A lysine in a short loop between two strands, with an aspartate right beside it, is the landmark of this site on the GW domain of the bifunctional autolysin from Staphylococcus epidermidis.

Target sequence: KQTQSIGKYSVKPTNNGLYSIAWGTKNQQLLAPNTLANQAFNASKAVYVGKDLYLYGTVNNRTGWIAAKDLIQNST

Starting antibody Fv: VH: EVQLVESGGGLVQPGGSLRLSCAASGFTYILTTSNWVRQAPGKGLEWVGQIRDLGIDETTHYAESVKGRFTISRDDSKNSLYLQMNSLKTEDTAVYYCARRDFIIPDSYYWGQGTTVTVSS VL: DIVMTQTPLSLSVTPGQPASISCKSSQSLESMLGIDYLNWVLQKPGQSPQRLIYEASNRDSGVPDRFSGSGSGTDFTLKISRVEAEDVGVYYCMQDVLPLTFGQGTKLEIK

Structure prediction before any mutation:
């Protein structure tokens, strides 16, 4: 494997928030959806929880999990 | 533009081996799942296997019909995906497609043009 | 493995008329996030497959709005509101959970 980071992304305005665990409940929410809109998310790893992909990374000086569907890659 | 181009198909006898390649151009993003899918003459699409890169480890998965005989690999420096096929059987005759899914950039799915493998004595 | 069952397997349609294809999965395709991971794929004669619909109802870029997907859980439908000559080919439903599986295909023809 030749990559160091799995990428930089933008968080969609309509998102589910940042969580301390993948597929976290409200009690595990680190950052609310409205604080994340359009913010830069710097990803380092990913995992599937059932059928859904979650990325782990840093946004607004917090580190945690976000659903991949809530992200947009800025290039192309 | 993103393009996937398969190559390496041909005629081979039962028990033989063949290596297919799938070259990608136009971009590369880390979070991808690359699949091999085949289509026997006059038949529907059948999944063969996949390689999945989640930024930590890459994993491979295979259909039962090919497990132990086919191996998927990739070479990031050449942006290429490979399918090594050993112990080929006549039922492996098909057009082989590579298909690549990107999860983050609006969920995108790309298919190559296919390469034909004929296993016949 | 998740079995995908399509009906009908063949469909002959007069241009301008609607068409409807059903797909049933042996297990729910809905995720914990409420997403149905059901795709519709078209293979036109002599061409490679191309995805039309993802997540049950989202059209891929460039897909005409006469194509619509609906359904959830185990029951899904692809509709073409007005069939055109360019729509001929074989339509597959596909689920993208391991292992990846396809329906049998529905051949759409112009009558």
């Amino acid at each position: 494997k030749q990559t160091q980071s799995i990428g930089k992304y933008s968080v969609k305005p309509t998102n589910n928030g940042l969580y301390s665990i993948a597929w976290g409940t409200k009690n595990q929410q680190l950052l609310a959806p409205n604080t994340l809109a359009n913010q830069a998310f710097n990803a380092s790893k990913a995992v599937y929880v059932g059928k859904d992909l979650y990325l782990y990374g840093t946004v607004n000086n917090r580190t945690g999990w976000i659903a991949a569907k809530d992200l947009i890659q800025n290039s192309t | 533009e993103v393009q996937l181009v398969e190559s390496g198909g041909g005629l081979v006898q039962p028990g033989g081996s063949l290596r297919l390649s799938c070259a990608a151009s136009g971009f590369t993003y880390i979070l991808t799942t690359s699949n091999w899918v085949r289509q026997a003459p006059g038949k529907g699409l059948e999944w063969v296997g996949q390689i999945r890169d989640l930024g930590i480890d890459e994993t491979t998965h295979y259909a039962e019909s090919v497990k132990g005989r086919f191996t998927i690999s990739r070479d990031d420096s050449k942006n290429s995906l490979y399918l090594q096929m050993n112990s080929l059987k006549t039922e492996d005759t098909a057009v082989y497609y590579c298909a690549r899914r990107d999860f983050i950039i609006p969920d995108s799915y790309y298919w190559g043009q296919g390469t034909t493998v004929t296993v016949s004595s | 493995d998740i079995v995908m069952t399509q009906t009908p397997l063949s469909l002959s349609v007069t241009p301008g008329q609607p068409a409807s294809i059903s797909c049933k999965s042996s297990q729910s395709l809905e995720s914990m996030l409420g997403i149905d991971y059901l795709n519709w794929v078209l293979q036109k004669p002599g061409q490679s497959p191309q995805r039309l619909i993802y997540e049950a109802s989202n059209r891929d870029s460039g897909v005409p709005d006469r194509f619509s997907g609906s359904g959830s859980g185990t029951d899904f439908t692809l509709k073409i509101s007005r069939v055109e000559a360019e729509d001929v080919g074989v339509y597959y439903c596909m689920q993208d959970v391991l292992p990846l599986t396809f329906g049998q295909g529905t051949k759409l023809e112009i009558k």

All structures and binding effects described here were predicted by computer, and none was measured at the bench. H: and L: mark the binder's heavy and light chains, each numbered sequentially, and residues without a prefix belong to the target.

In the starting model, the light chain surrounded that pair, K51 and D52. L:Y37 and L:S31 hydrogen-bonded to D52, L:V97 lay against K51, and L:L33 rested among D52, Y54 and K69. The heavy chain covered a more hydrophobic surface that included I6, Y9, Y48, L53 and L55.

Candidate 1 combined H:I105Q with L:M32S and was predicted to be neutral, so the starting design remained the incumbent. In CDR-H3, the glutamine traded packing against Q73 for a backbone hydrogen bond to it and reached K12 and I72. In CDR-L1, the serine hydrogen-bonded to W23 but lost methionine's backbone bond to D52. Gains and losses may have cancelled.

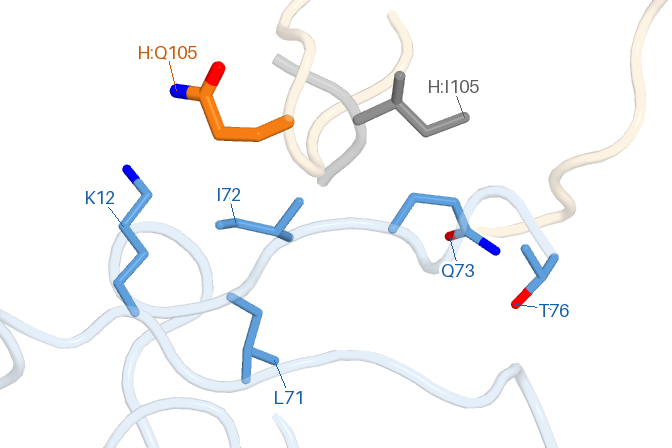
H:I105Q beside K12, I72 and Q73, with the old side chain gray, the new one orange and target residues blue. Throughout, dashed lines are the polar contacts of just the one model drawn; the discussion ignores those that don't recur across predictions.

Candidate 2 carried H:R52I, H:I104V, L:M32P and L:V97L, and it underperformed badly in silico. The original residues had touched Y48, the Y9/Q73 patch, W23 and K51, respectively, so much of the interface was disturbed at once. The binder could not be placed reliably, leaving no way to single out a mutation.

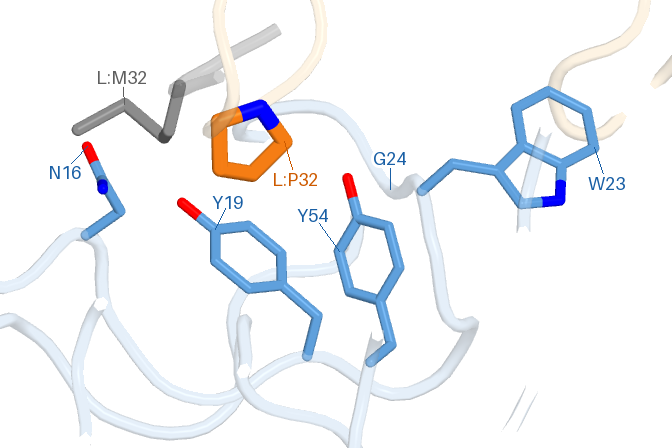
L:M32P near Y19, W23 and Y54, with the old binder superimposed on the new pose.

With H:F103A and L:M32G, candidate 3 was favored by the calculation and became the incumbent. The CDR-H3 phenylalanine had leaned on Y48 and L53, whereas alanine only grazed L53. Glycine gave up W23 but kept the backbone bond to D52, and the backbones of L:S28 and L:E30 gained hydrogen bonds to K51. Removing bulk may have let CDR-L1 settle around the lysine, though neither mutation was tested alone.

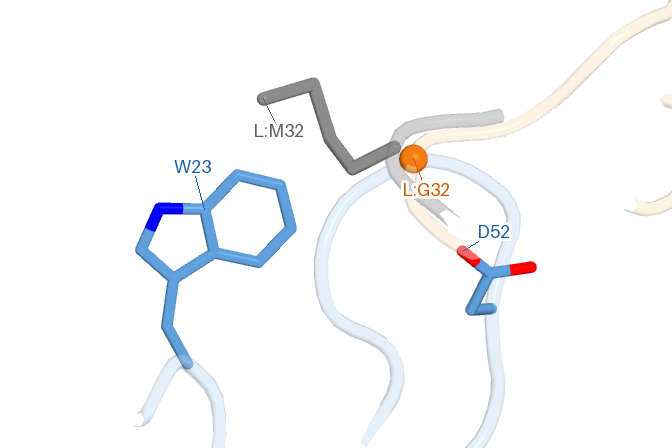
L:M32G with target residues W23 and D52.

Candidate 4 introduced H:D102Y and H:I105F into CDR-H3, left the modelled interaction about the same and was not kept. Tyrosine lost aspartate's hydrogen bond to Q73 and found no stable partner, while phenylalanine retained Y9, I72 and Q73 but not L71. A new hydrogen bond from H:Y29 to Q73 may have compensated.

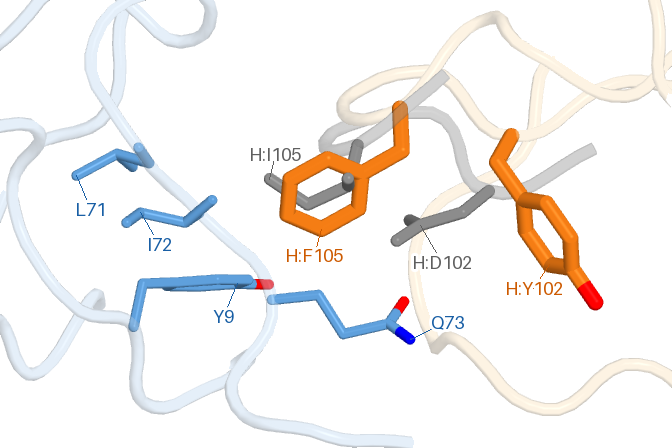
H:I105F and H:D102Y with Y9, L71, I72 and Q73.

For candidate 5, H:I105Q plus L:E30V, the predicted effect was negative. Glutamine hydrogen-bonded to the L71 backbone but gave up isoleucine's packing against Y9 and L71. Valine preserved the CDR-L1 backbone bond to K51, and H:L54 came away from Y48 and L53. Lost hydrophobic contact is a possible cause, but H:I105Q had already appeared in a neutral candidate, so removing an acid near K51 may also have mattered.

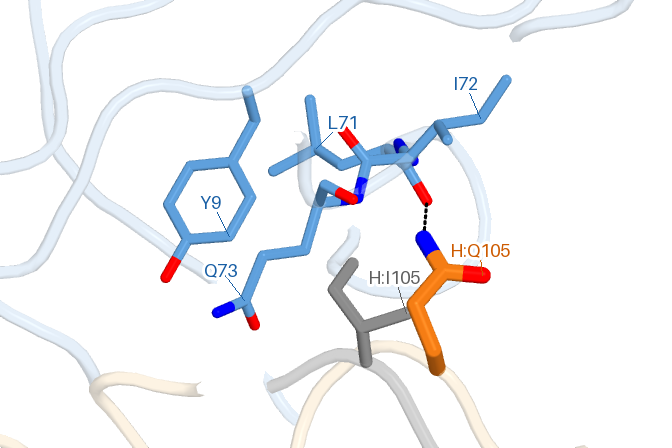
H:I105Q among Y9, L71, I72 and Q73.

Candidate 6 brought together H:I30Y, H:I104V, L:L33D and L:I35S and was predicted to be strongly deleterious. In the incumbent, the heavy-chain pair covered I6, Y9 and L55, while both light-chain residues lay against K69. No trustworthy arrangement emerged for the mutant, so a penalty for stripping nonpolar surface from CDR-L1 is only a guess.

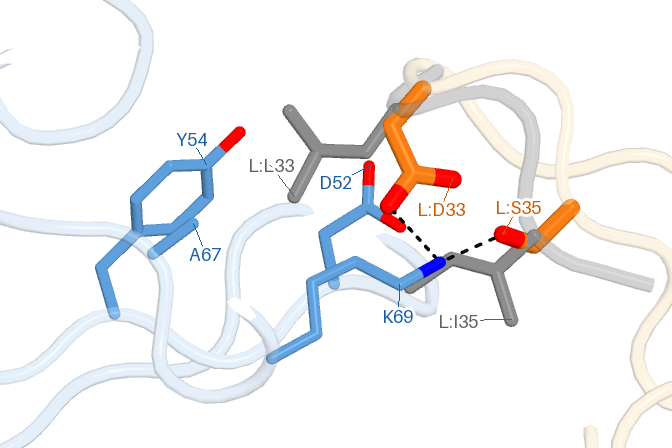
L:L33D and L:I35S with D52, Y54, A67 and K69.

In candidate 7, H:I56Q, H:I104V, L:G32H and L:L33V made the modelled interaction much weaker. H:I56 had lacked a steady contact, H:I104 had touched Y9 and L55, and both light-chain positions had bonded to D52 through their backbones. A ring beside a beta-branched residue might have distorted that stretch, but the predicted complex was too uncertain to tell.

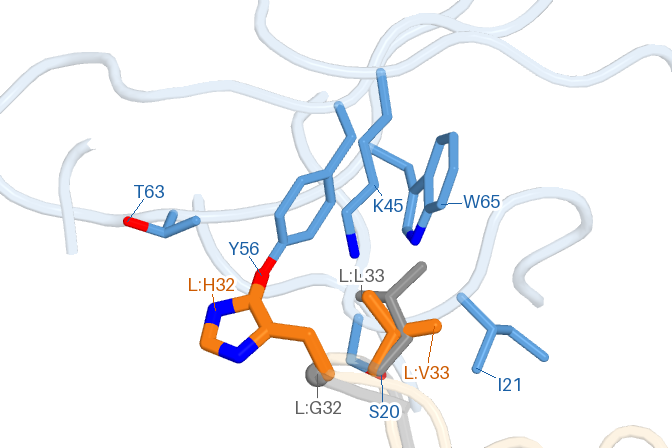
L:L33V and L:G32H near I21, Y56 and W65, with the old binder overlaid on the new pose.

Candidate 8, with H:I30V, H:I104M, L:L29D and L:E30D, was disfavored by the calculation. Valine still touched I6, methionine extended past Y9 and L55 to A68 and L71, and L:D29 turned a glancing contact with K51 into a salt bridge. However, the backbone bonds from light-chain positions 28 and 30 to K51 disappeared, and H:I105 lost Y9 and L71. The longer methionine may have displaced its neighbor.

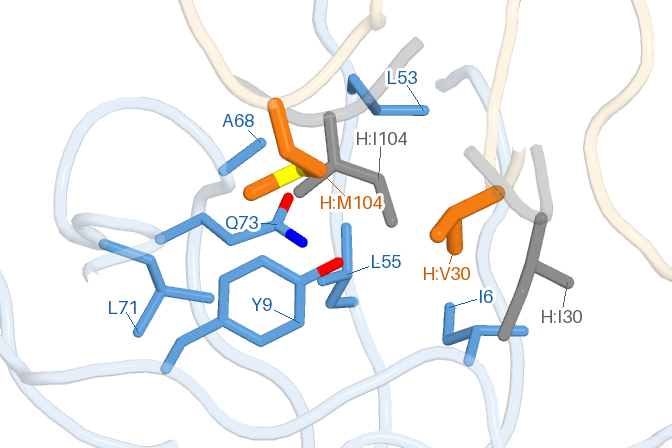
H:I104M and H:I30V with I6, Y9, L55, A68 and L71.

Candidate 9 paired H:L31Y with L:L33N and underperformed the incumbent in silico. The CDR-H1 tyrosine kept I6 and added K45 and A46. Asparagine replaced leucine's packing against Y54 with a hydrogen bond and gained a backbone bond to K69. These contacts do not readily explain the result, although burying polar groups can cost more in lost hydration than their new bonds repay.

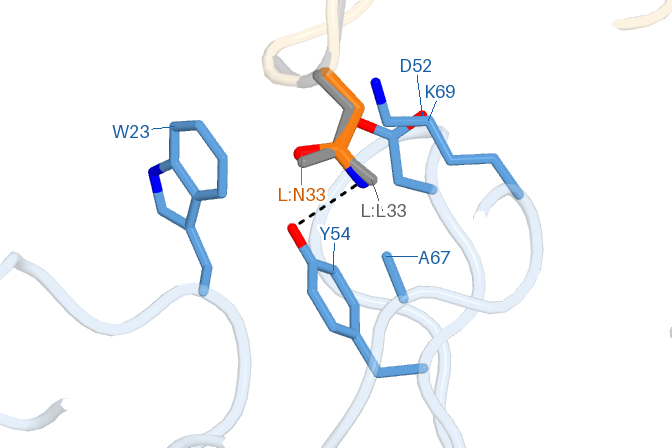
L:L33N with W23, D52, Y54, A67 and K69.

Candidate 10 paired H:L31I with L:V97L, had a positive predicted effect and took over as the incumbent. Isoleucine held on to I6 and also reached A46, while the CDR-L3 leucine lay against K51 as valine had. L:L33 picked up A67, although H:L54 lost L53 and L:S28 lost its bond to K51. A better nonpolar fit is plausible, with the credit belonging to the pair.

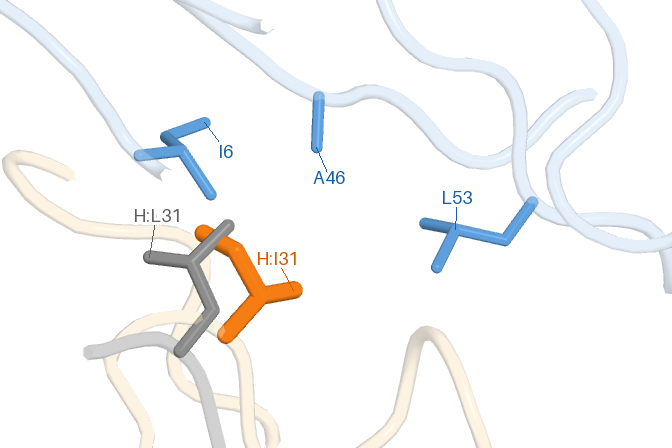
H:L31I beside I6, A46 and L53.

Candidate 11 contained H:I105H and L:L33Q, and the predicted effect was strongly negative. Histidine bonded to the Q73 backbone but abandoned Y9 and L71. Glutamine added hydrogen bonds to L53, Y54 and K69 while losing A67, and H:R52 and H:R101 ended up near the similarly charged K51. The polar gains apparently could not offset lost hydrophobic packing and possible repulsion.

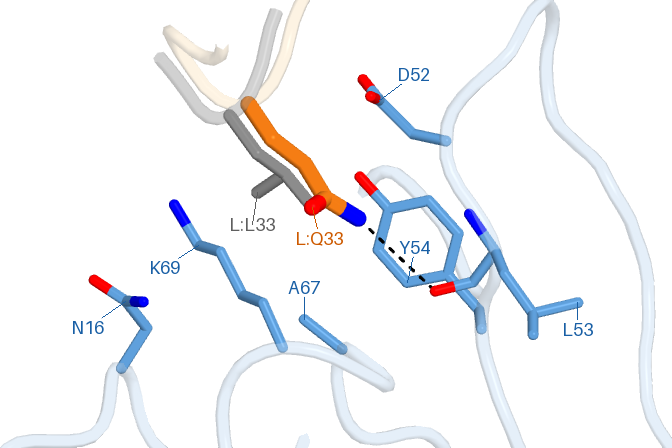
L:L33Q with D52, L53, Y54, A67 and K69.

H:T33E and H:I105Q made up candidate 12, which performed on a par with the incumbent in silico and was set aside. The CDR-H1 threonine had only brushed Y48, whereas glutamate packed against it, hydrogen-bonded to it and formed a salt bridge with K51. Glutamine touched Q73 in place of Y9, L71 and I72, so one mutation may have masked the other.

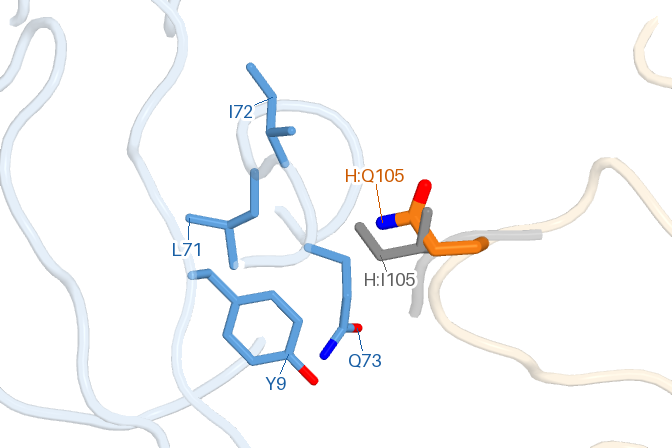
H:I105Q shown against Y9, L71, I72 and Q73.

Candidate 13 combined H:T33E, H:I104V, H:D107E and L:G32P and was predicted to be slightly beneficial, so all four were carried forward. H:E33 again engaged Y48 and K51, perhaps easing the repulsion between that lysine and the nearby H:R52 and H:R101. Valine added L53 to the Y9 and L55 contacts, proline exchanged the backbone bond to D52 for packing against W23, and H:E107 had no steady partner. The valine and proline had both appeared in strongly disfavored candidates, which shows how little a group's result says about each member.

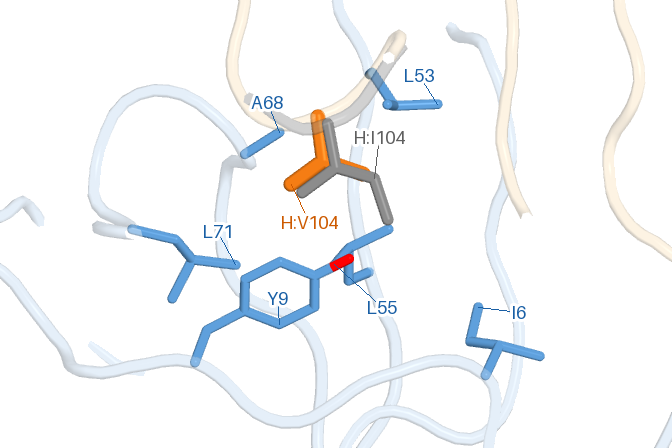
H:I104V among I6, Y9, L53, L55 and L71.

In candidate 14, H:I31L, H:R101S, H:I105M and L:P32G produced no clear predicted change, and the incumbent stayed. Serine removed a positive charge near K51, and methionine added L71 to isoleucine's contacts. Meanwhile, leucine lost A46, and glycine swapped W23 for the backbone bond to D52. These small trades seem to have balanced.

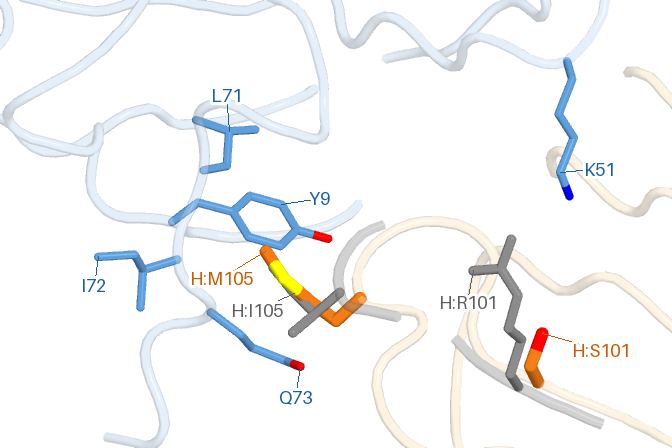
H:I105M and H:R101S with Y9, K51, L71, I72 and Q73.

Candidate 15, H:I56L with H:I105Q, was neither favored nor disfavored by the calculation and was not adopted. The CDR-H2 leucine rested on Q4, where isoleucine had skimmed Q2. Glutamine lost Y9 but kept I72 and Q73 and bonded to the L71 backbone, suggesting that this edge of the site could accept a polar residue.

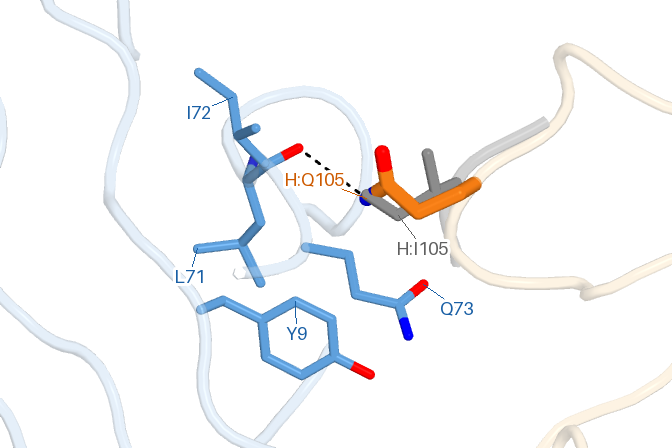
H:I105Q alongside Y9, L71, I72 and Q73.

With H:R52I and L:L38F in candidate 16, the modelled interaction got weaker. In CDR-H2, isoleucine still touched Y48 and removed a like charge near K51, but it lost arginine's hydrogen bond to the G50 backbone. H:E33 also lost its hold on Y48, so the arginine may have helped position it. Light-chain position 38 had no stable target contact before or after, though an indirect effect remains possible.

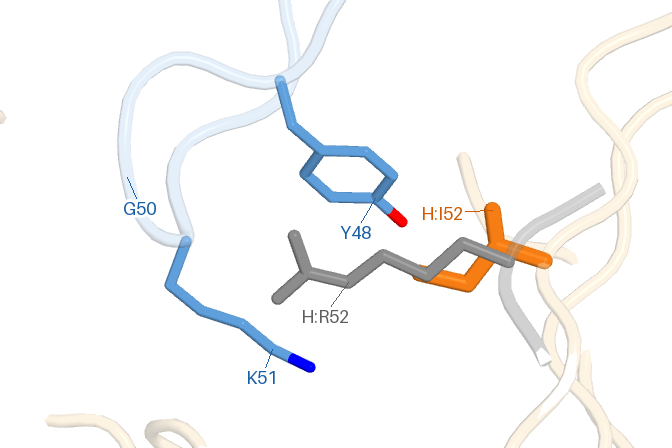
H:R52I next to Y48, G50 and K51.

Candidate 17 carried H:I56S, L:P32F, L:L33E and L:L97Q, was predicted to be neutral and did not replace the incumbent. Phenylalanine kept W23 and regained the backbone bond to D52. Glutamate preserved most of leucine's packing while adding a hydrogen bond to Y54 and a salt bridge with K69. Possibly offsetting this, glutamine made only faint contact with K51, serine had no steady partner, and H:R52 lost its bond to G50.

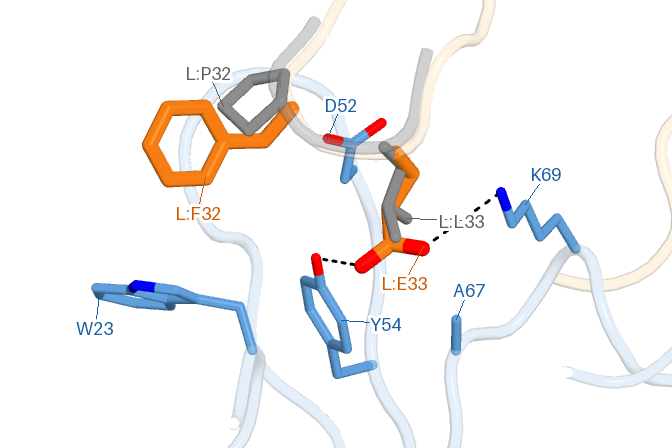
L:L33E and L:P32F with W23, D52, Y54, A67 and K69.

The best design overall was candidate 13, which accumulated H:L31I, H:T33E, H:F103A, H:I104V, H:D107E, L:M32P and L:V97L. It far outperformed the starting Fv in silico, although confidence in its predicted interface was only moderate.

Final sequence: VH: EVQLVESGGGLVQPGGSLRLSCAASGFTYIITESNWVRQAPGKGLEWVGQIRDLGIDETTHYAESVKGRFTISRDDSKNSLYLQMNSLKTEDTAVYYCARRDAVIPESYYWGQGTTVTVSS VL: DIVMTQTPLSLSVTPGQPASISCKSSQSLESPLGIDYLNWVLQKPGQSPQRLIYEASNRDSGVPDRFSGSGSGTDFTLKISRVEAEDVGVYYCMQDLLPLTFGQGTKLEIK

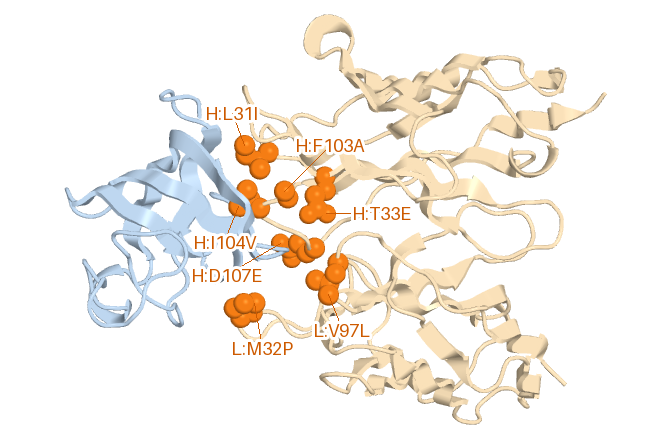
The whole final complex, with the target pale blue, the binder pale orange and side chains that differ from the start as orange spheres.

Taken together, the predictions favored a binder that enclosed K51 and D52 with both polar and nonpolar partners. H:E33 and L:D96 supplied salt bridges to K51, L:L97 and L:Y37 packed along it, and L:S31 and L:Y37 hydrogen-bonded to D52. Arginine at H:52 looked worth keeping for its contacts with Y48 and G50 despite its charge, since both candidates with isoleucine there were disfavored.

Around that center, the calculations favored moderately sized aliphatic side chains: H:I30 and H:I31 on I6, H:L54 on Y48, H:V104 on Y9, L53 and L55, and L:L33 and L:I35 against K69. No aromatic ring was needed at H:103. Positions H:105 and L:32 were more forgiving, with several different residues appearing in neutral candidates.

The main thing to avoid was giving up leucine at L:33 just to gain hydrogen bonds. Candidates with asparagine, glutamine, aspartate or valine there all underperformed, always alongside other mutations. Only the one with glutamate, which kept most of the packing and paired with K69, held level. On this surface, the predictions tended to accept new polar contacts best when the existing nonpolar fit survived.